# Editing an antibody Fv against a Shouchella DUF3977 family protein

Target, a DUF3977 family protein from Shouchella: MKYIECGWGNRWVLRTEVEHRDGSETEYRGWKGPVSVQSVYFRLWVGQTILILDSKEGWKRQQKTQSRFKCVVGLVSN

Starting Fv, numbered sequentially along each chain: VH: QVKLVESGGGVVQPGRSLRLSCEASGFFFSYGLMHWVRQAPGKGLEWVAVIFLYRDYKYYADSVKGRFTISRDNSKNTVFMQMDSLRAEDTAVYYCHRILKLSPDWEFYWGQGTLVTVSS VL: DIQMTQSPSTLSASVGDRVTITCRASQFINNRLAWYQQKPGKAPKLLIYKANILESGVPSRFSGSGSETHFTLTISSLQPDDVATYYCQETYLARTTFGQGTKVEIK

Folding the sequences together gives this model.
């Protein structure tokens, strides 16, 4: 499984992460390889809340103890 | 809000079978891994099996390979473990355990456990 | 498979003491190391993941350090509520493994 994301409020602007068959991951700077898009997602940190939207799974929110403002948009690929 | 609820534990004789279930809620079930982890009375944590929730990849500890089978039904948010040819050393509390390493927030969840006792 | 060696097996300290638990991996696991607290009759409770990220709601007296193969959990000032058994877990491979555990007691 591969995901490619673009974020604001992070050290990176664009990255690719690959989860391998053995469960390990490799992170790449930028866009890596072709995609077979499975879903698209959006995540927003506002105060102690994270709002998570996923085109396949729907939406949810999570509560954290640390306050943050940050957002990420991305895709999940085979 | 997140729940992992194990069921199917009990007392059985050696050589018999049990089927464990883990029903999940409060997270996106289509991503990440689900594990079974066991703990024998007074002992440490021992990983038993894993299934990928988005692929048909499965791995087993050597101690249970060939006897235990992990499976899933994503339409029911449920993971199963069929335990055949049970032995006394399989006596333990069995936990359902979720790992997701999808950025930016990883998920590490545990169920309450279900007790399996294998004795004559 | 990766072997996780945890030390010490048992640790006895006074309230307010700095407590250090170590965990060594038999091979490279990057920073994919989690620490758990477990009290009798309960499931493990996550304290730290990615070697040094404190889980939400965990007291700040807990901290983690290390990378690659050597990791440390530190309790800066031991409290009575910290009496428990602690485990490390490598979360690098799908075939995840645990350390043997460290039982922490108060003198």
């Amino acid at each position: 499984m591969k995901y490619i994301e673009c974020g604001w409020g992070n050290r990176w602007v664009l990255r690719t992460e690959v989860e391998h068959r053995d469960g390990s991951e490799t992170e790449y700077r930028g866009w890596k390889g072709p995609v077979s898009v499975q879903s698209v997602y959006f995540r927003l940190w506002v105060g102690q809340t994270i709002l998570i939207l996923d085109s396949k799974e729907g939406w949810k929110r999570q509560q954290k103890t640390q306050s943050r403002f940050k957002c990420v948009v991305g895709l999940v690929s085979n | 809000q997140v729940k992992l609820v194990e069921s199917g534990g009990g007392v059985v004789q050696p050589g018999r079978s049990l089927r464990l279930s883990c029903e999940a809620s409060g997270f996106f079930f289509s991503y990440g891994l689900m594990h079974w982890v066991r703990q024998a009375p007074g002992k440490g944590l021992e990983w038993v099996a894993v299934i990928f929730l988005y692929r048909d990849y499965k791995y087993y500890a050597d101690s249970v390979k060939g006897r235990f089978t992990i499976s899933r039904d994503n339409s029911k948010n449920t993971v199963f473990m069929q335990m055949d040819s049970l032995r006394a050393e399989d006596t333990a509390v069995y936990y359902c355990h979720r790992i997701l390493k999808l950025s930016p927030d990883w998920e590490f969840y545990w169920g309450q456990g279900t007790l399996v006792t294998v004795s004559s | 498979d990766i072997q996780m060696t945890q030390s010490p097996s048992t640790l006895s300290a006074s309230v307010g003491d700095r407590v250090t638990i170590t965990c060594r991996a038999s091979q490279f696991i990057n920073n994919r190391l989690a620490w758990y607290q477990q009290k009798p009759g309960k499931a493990p409770k996550l304290l730290i993941y990615k070697a040094n990220i404190l889980e939400s709601g965990v007291p700040s007296r807990f901290s983690g350090s290390g990378s690659e193969t050597h990791f440390t959990l530190t309790i800066s000032s031991l409290q009575p509520d910290d009496v428990a058994t602690y485990y490390c877990q490598e979360t690098y491979l799908a075939r995840t493994t645990f350390g043997q555990g460290t039982k922490v007691e108060i003198k």

All structures and binding outcomes here are computed predictions, not measurements.

## Design 1: VH F52K

VH F52K, in CDR-H2, is expected to weaken binding. The phenylalanine only grazes the target, whereas lysine forms a salt bridge with target Glu19 and hydrogen-bonds to the His20 backbone. However, VH Glu107 loses its salt bridge to target Lys60, and VH Ser30 its packing on target Glu57. These losses may outweigh the local gain. The starting Fv remains the current lead.

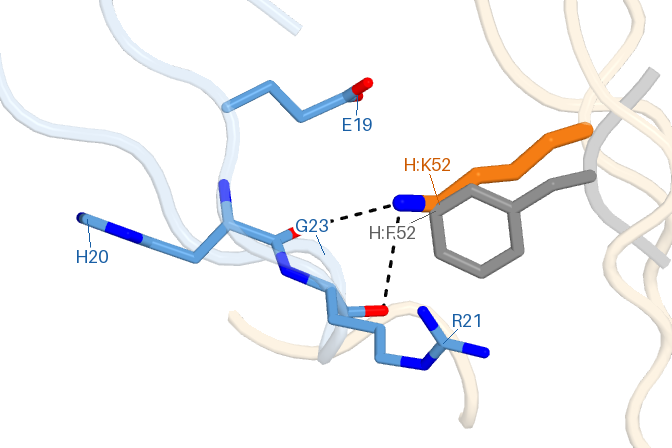
VH F52K near target Glu19, His20, Arg21 and Gly23, with the old side chain gray, the new one orange and target residues blue. Here and below, any dashes link polar atoms that lie close in one sampled model; the text follows the consensus of the predictions, so the two can differ.

## Design 2: VL S56Y

Computed against the current lead, VL S56Y is positive for binding. This CDR-L2 serine hydrogen-bonds to the backbone of target Thr65. Tyrosine also bonds to Thr65, through its own backbone, and packs against target Gln63 and Lys64. Its ring probably helps by covering the nonpolar stretches of these long side chains. The edit is carried forward.

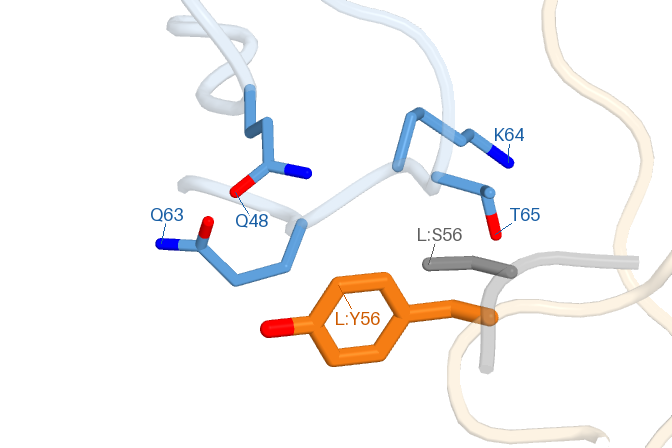
VL S56Y with target Gln48, Gln63, Lys64 and Thr65.

## Design 3: VH E107D

In silico, affinity declines with VH E107D, in CDR-H3. The shorter aspartate keeps a hydrogen bond to target Gln62 but trades the Lys60 salt bridge for one with Lys64. The pose shifts, and despite new contacts with target Trp45 and Arg68, VL Tyr56 loses its packing. Reach seems to matter as well as charge, and Glu107 stays in VH.

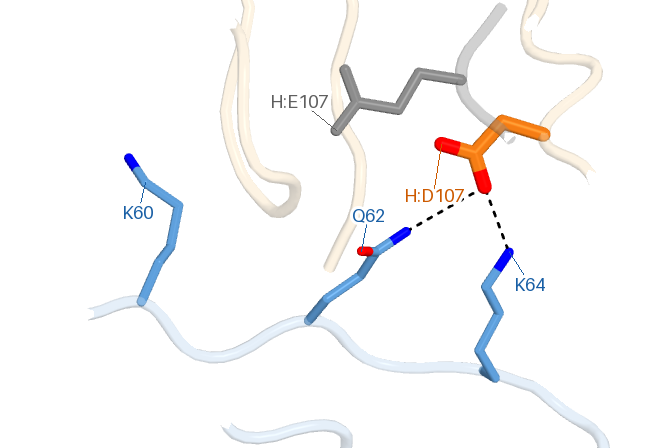
VH E107D with target Lys60, Gln62 and Lys64.

## Design 4: VH D105S / VL Y56R

VH D105S / VL Y56R is expected to bind more weakly than the current lead. In CDR-H3, serine replaces a salt bridge to target Lys64 with hydrogen bonds to Lys64 and the target's Arg43. The VL arginine still packs on target Gln63 and Lys64 but loses the Thr65 bond. Both edits make the binder more positive beside a lysine, a plausible cost, and neither is kept.

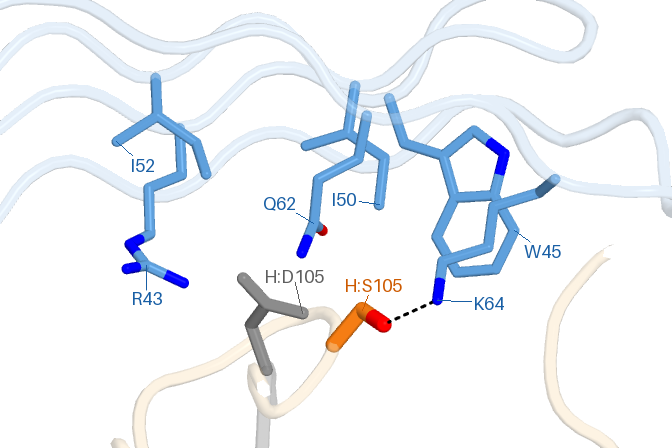
VH D105S with target Arg43, Trp45, Ile50, Ile52, Gln62 and Lys64.

## Design 5: VH F27K/S103Y

The computed outcome for VH F27K/S103Y is positive for binding. Both original residues make only glancing contact. In CDR-H1, Lys27 now hydrogen-bonds to the backbone of target Trp59. In CDR-H3, Tyr103 packs against target Tyr3, Tyr41, Ile52 and Val76 and hydrogen-bonds to Asp54, which VH Tyr31 releases. A ring with a polar tip suits this hydrophobic strand surface bordered by an acid, though this design cannot divide the credit between the edits. The pair enters the current lead.

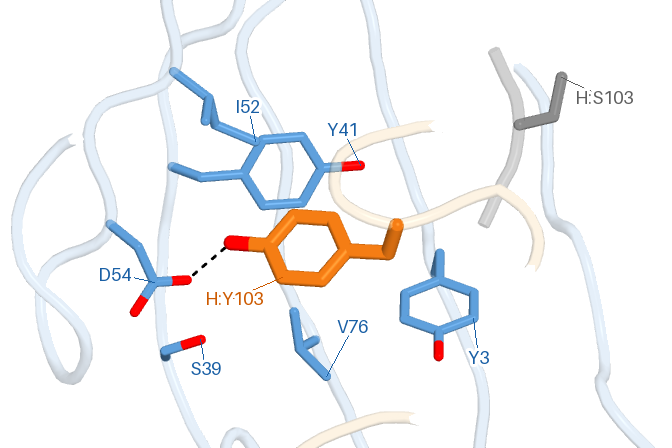
VH S103Y with target Tyr3, Ser39, Tyr41, Ile52, Asp54 and Val76, the old binder laid onto the new pose.

## Design 6: VH Y54E/R55K

In silico, the affinity of VH Y54E/R55K is on par with the current lead. Glutamate at this CDR-H2 site keeps tyrosine's packing on target Met1 but loses its packing and hydrogen bond with Glu19. At VH position 55, either side chain only brushes the target. The Glu19 contact appears dispensable, but the edits are not adopted.

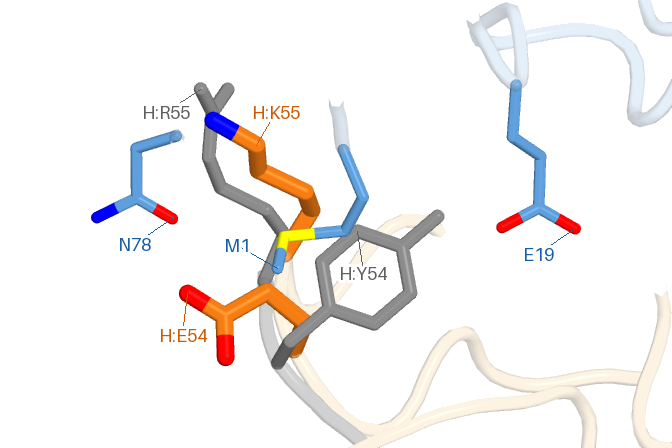
VH Y54E/R55K with target Met1, Glu19 and Asn78.

## Design 7: VH Y103D

VH Y103D is expected to weaken binding sharply. Aspartate gives up the ring's hydrophobic packing and the bond to target Asp54, and it sits close to the like charge of target Glu17. VH Tyr31 regains Asp54, evidently without compensating. This single edit supports an important role for the tyrosine, although the penalty probably combines lost packing with repulsion. The current lead stands.

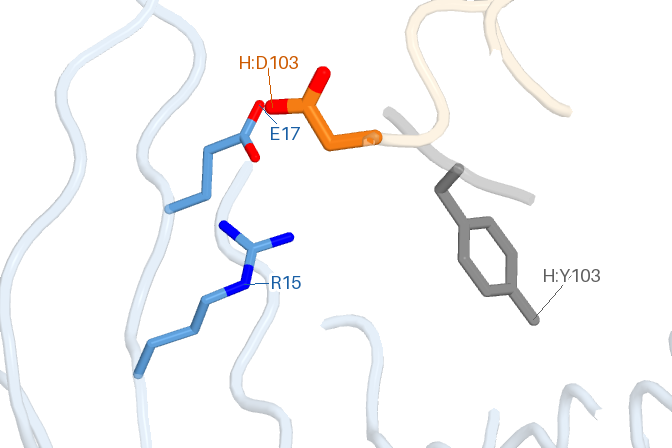
VH Y103D with target Arg15 and Glu17, the old binder laid onto the new pose.

## Design 8: VH K27M/Y54N

Computed against the current lead, VH K27M/Y54N is negative for binding. Methionine loses the hydrogen bond to target Trp59, and asparagine keeps target Met1 but not Glu19. The pose shifts, and VH Phe28 and Tyr31 lose contacts with target Glu57. Since Design 6 tolerates losing the same Glu19 contact, K27M is the likelier cause, though it is not isolated. Both edits are dropped.

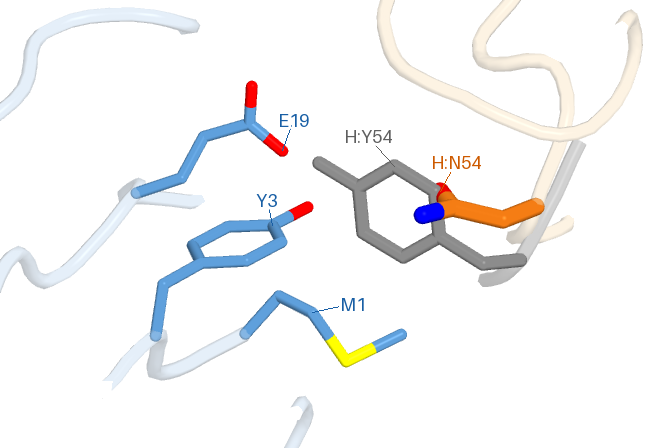
VH Y54N with target Met1, Tyr3 and Glu19.

## Design 9: VH Y57W/D105W

In silico, affinity falls steeply with VH Y57W/D105W. In CDR-H2, tryptophan packs on target Arg21 as tyrosine does. VH Trp105 extends packing from target Ile50 and Lys64 to Arg43, Trp45 and Ile52, but forfeits the Lys64 salt bridge. VH Lys101 also loses its bond to target Gly23. Added bulk may disturb CDR-H3, and, as in Design 4, removing the acid may be costly. The pair is discarded.

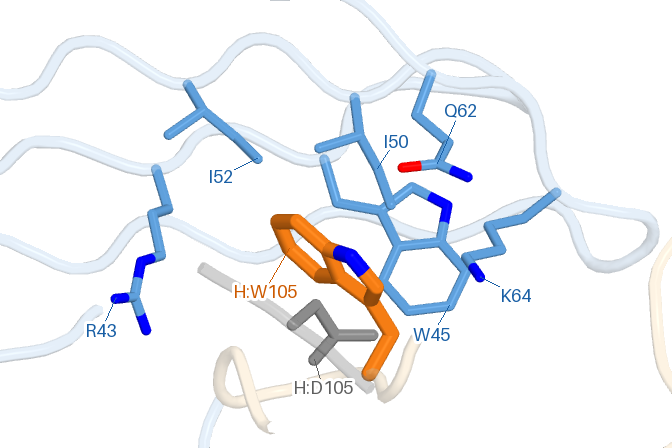
VH D105W with target Arg43, Trp45, Ile50, Ile52, Gln62 and Lys64.

## Design 10: VH F28W/K101R

VH F28W/K101R is expected to leave binding about as it is. In CDR-H1, tryptophan retains packing on target Asp54, Glu57 and Lys60 but loses Ile52. In CDR-H3, arginine keeps the salt bridge to target Glu25 and the bond to Gly23, and adds a bridge to Glu19. Either both conservative edits are neutral or their effects cancel. The current lead is unchanged.

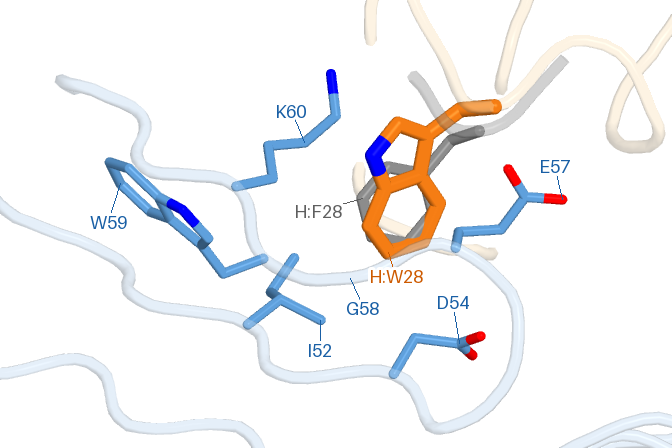
VH F28W with target Ile52, Asp54, Glu57, Gly58, Trp59 and Lys60.

## Design 11: VH Y54T / VL L93Q

The computed outcome for VH Y54T / VL L93Q is flat for binding. Threonine holds target Met1 and lets go of Glu19, again at no apparent cost. In CDR-L3, glutamine only skims target Asp22, where leucine packs. Neither original side chain looks essential, but neither edit is carried forward.

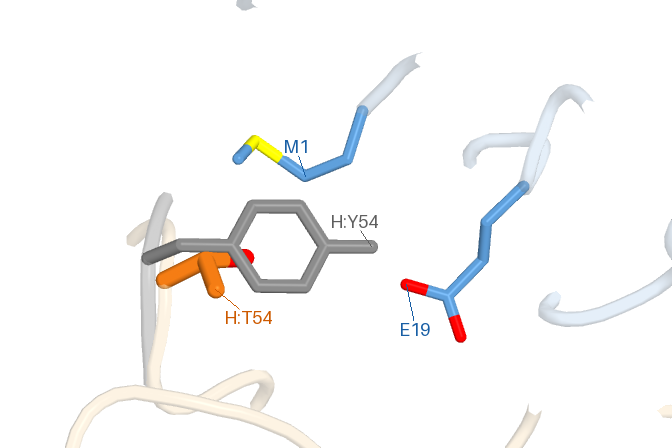
VH Y54T with target Met1 and Glu19.

## Design 12: VL L93V

In silico, VL L93V matches the current lead in affinity. The shorter valine loses firm packing on target Asp22, confirming in isolation that this contact adds little to the prediction. CDR-L3 may rely more on the backbone hydrogen bonds from VL Tyr92 and Ala94 to target Ser24 and Asp22. The leucine stays.

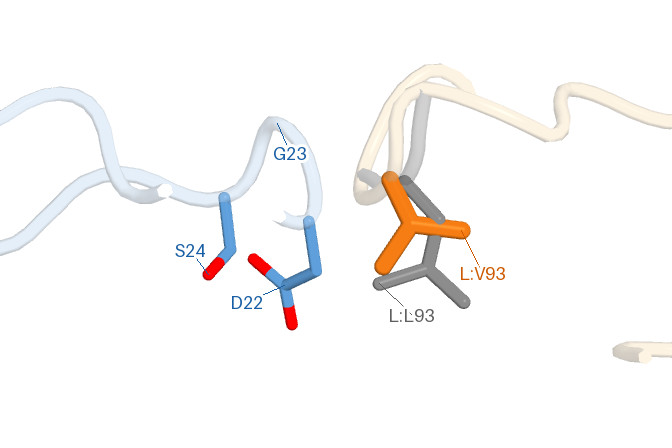
VL L93V with target Asp22, Gly23 and Ser24.

## Design 13: VH F29N / VL L93F

VH F29N / VL L93F is expected to weaken binding. The VL phenylalanine preserves packing on target Asp22, and VH position 29, in CDR-H1, hardly meets the target with either residue. These direct contacts do not explain the result. The pose shifts, however, and VH Phe28 loses its packing on target Ile52 and Asp54, so VH Phe29 may help shape its loop. The edits are set aside.

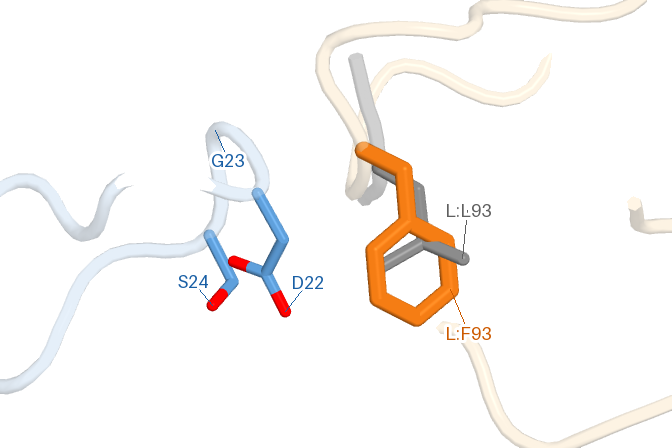
VL L93F with target Asp22, Gly23 and Ser24.

## Design 14: VH Y31S / VL I53T

Computed against the current lead, VH Y31S / VL I53T is negative for binding. In CDR-H1, serine loses packing on target Met1, Glu57 and Val76 and a hydrogen bond to Ser39. In CDR-L2, threonine loses isoleucine's packing on target Gln66. New CDR-H3 contacts apparently fail to make up for this lost coverage. Either edit could be responsible, and neither is kept.

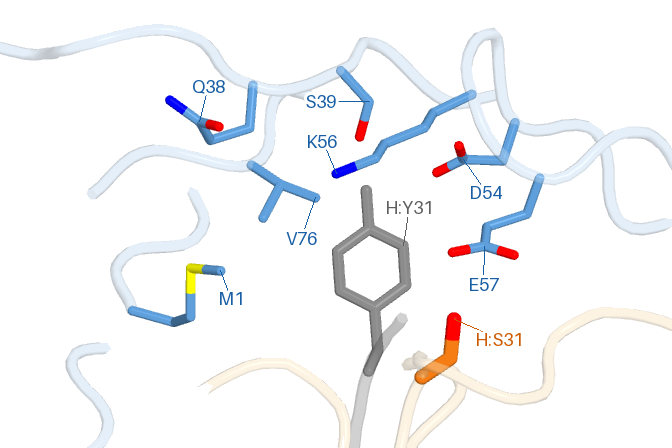
VH Y31S with target Met1, Gln38, Ser39, Asp54, Lys56, Glu57 and Val76.

## Design 15: VH L102A/Y109N

In silico, affinity improves with VH L102A/Y109N, both in CDR-H3. Leucine packs on target Glu17 and Glu25, while alanine sits against Tyr3, Glu17 and Glu19. Asparagine gives up only a faint contact with target Lys60. VH Asp105 gains a salt bridge to target Arg43, and VH Tyr31 trades its packing on target Met1 and Val76 for a hydrogen bond to Glu57. Less bulk may let the loop settle better, even though VH Arg98 now approaches the like charge of target Lys60. The edits share the credit and enter the current lead.

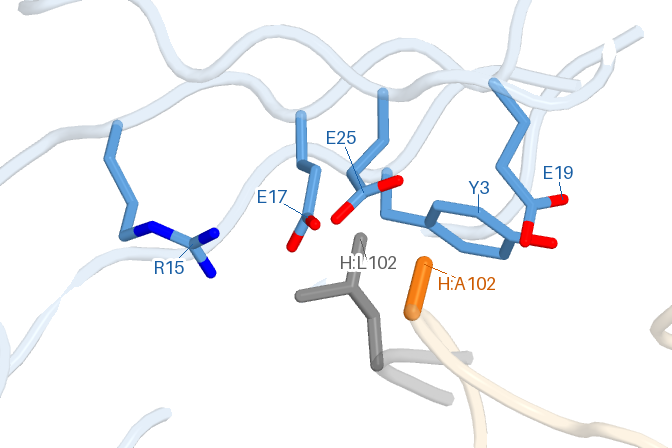
VH L102A with target Tyr3, Arg15, Glu17, Glu19 and Glu25.

## The resulting Fv

The best design overall combines VH F27K/L102A/S103Y/Y109N with VL S56Y. It is predicted to bind far better than the starting Fv, with a confidently modeled interface.

Final sequence: VH: QVKLVESGGGVVQPGRSLRLSCEASGKFFSYGLMHWVRQAPGKGLEWVAVIFLYRDYKYYADSVKGRFTISRDNSKNTVFMQMDSLRAEDTAVYYCHRILKAYPDWEFNWGQGTLVTVSS VL: DIQMTQSPSTLSASVGDRVTITCRASQFINNRLAWYQQKPGKAPKLLIYKANILEYGVPSRFSGSGSETHFTLTISSLQPDDVATYYCQETYLARTTFGQGTKVEIK

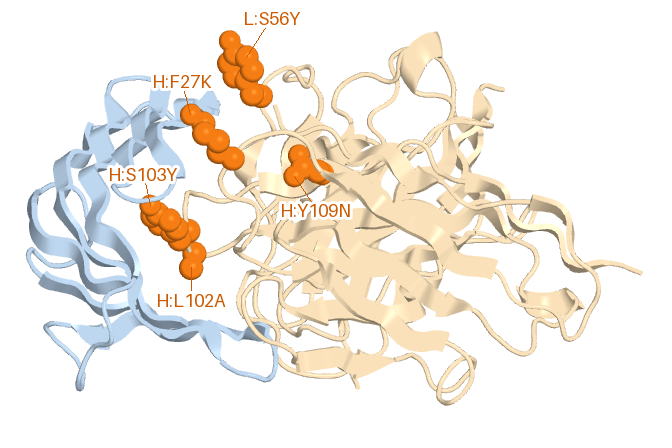
The final complex, with the target pale blue, the binder pale orange and side chains that differ from the start as orange spheres.

## What the predictions favor against this target

The clearest preference is for tyrosine at VH 103, covering target Tyr3, Tyr41, Ile52 and Val76 while bonding to Asp54. Tyrosine is also favored at VL 56, along target Gln63 to Thr65. Aromatics at VH 28 and 31 hold the region around target Glu57. Lysine at VH 27, alanine at VH 102 and asparagine at VH 109 are favored, though each is introduced only as part of a pair.

The modeled interface also matches charges: a basic residue at VH 101 faces target Glu25, aspartate at VH 105 meets target Arg43 and Lys64, and glutamate at VH 107 reaches target Lys60. VH 54 and VL 93 tolerate several substitutions without predicted gain.

The predictions argue against aspartate at VH 103, shortening VH Glu107 and placing lysine at VH 52. More tentatively, they disfavor removing VH Asp105 or the rings at VH 29 and 31. Extra contacts at an edited site are not enough: the favored edits also fit the rest of the interface.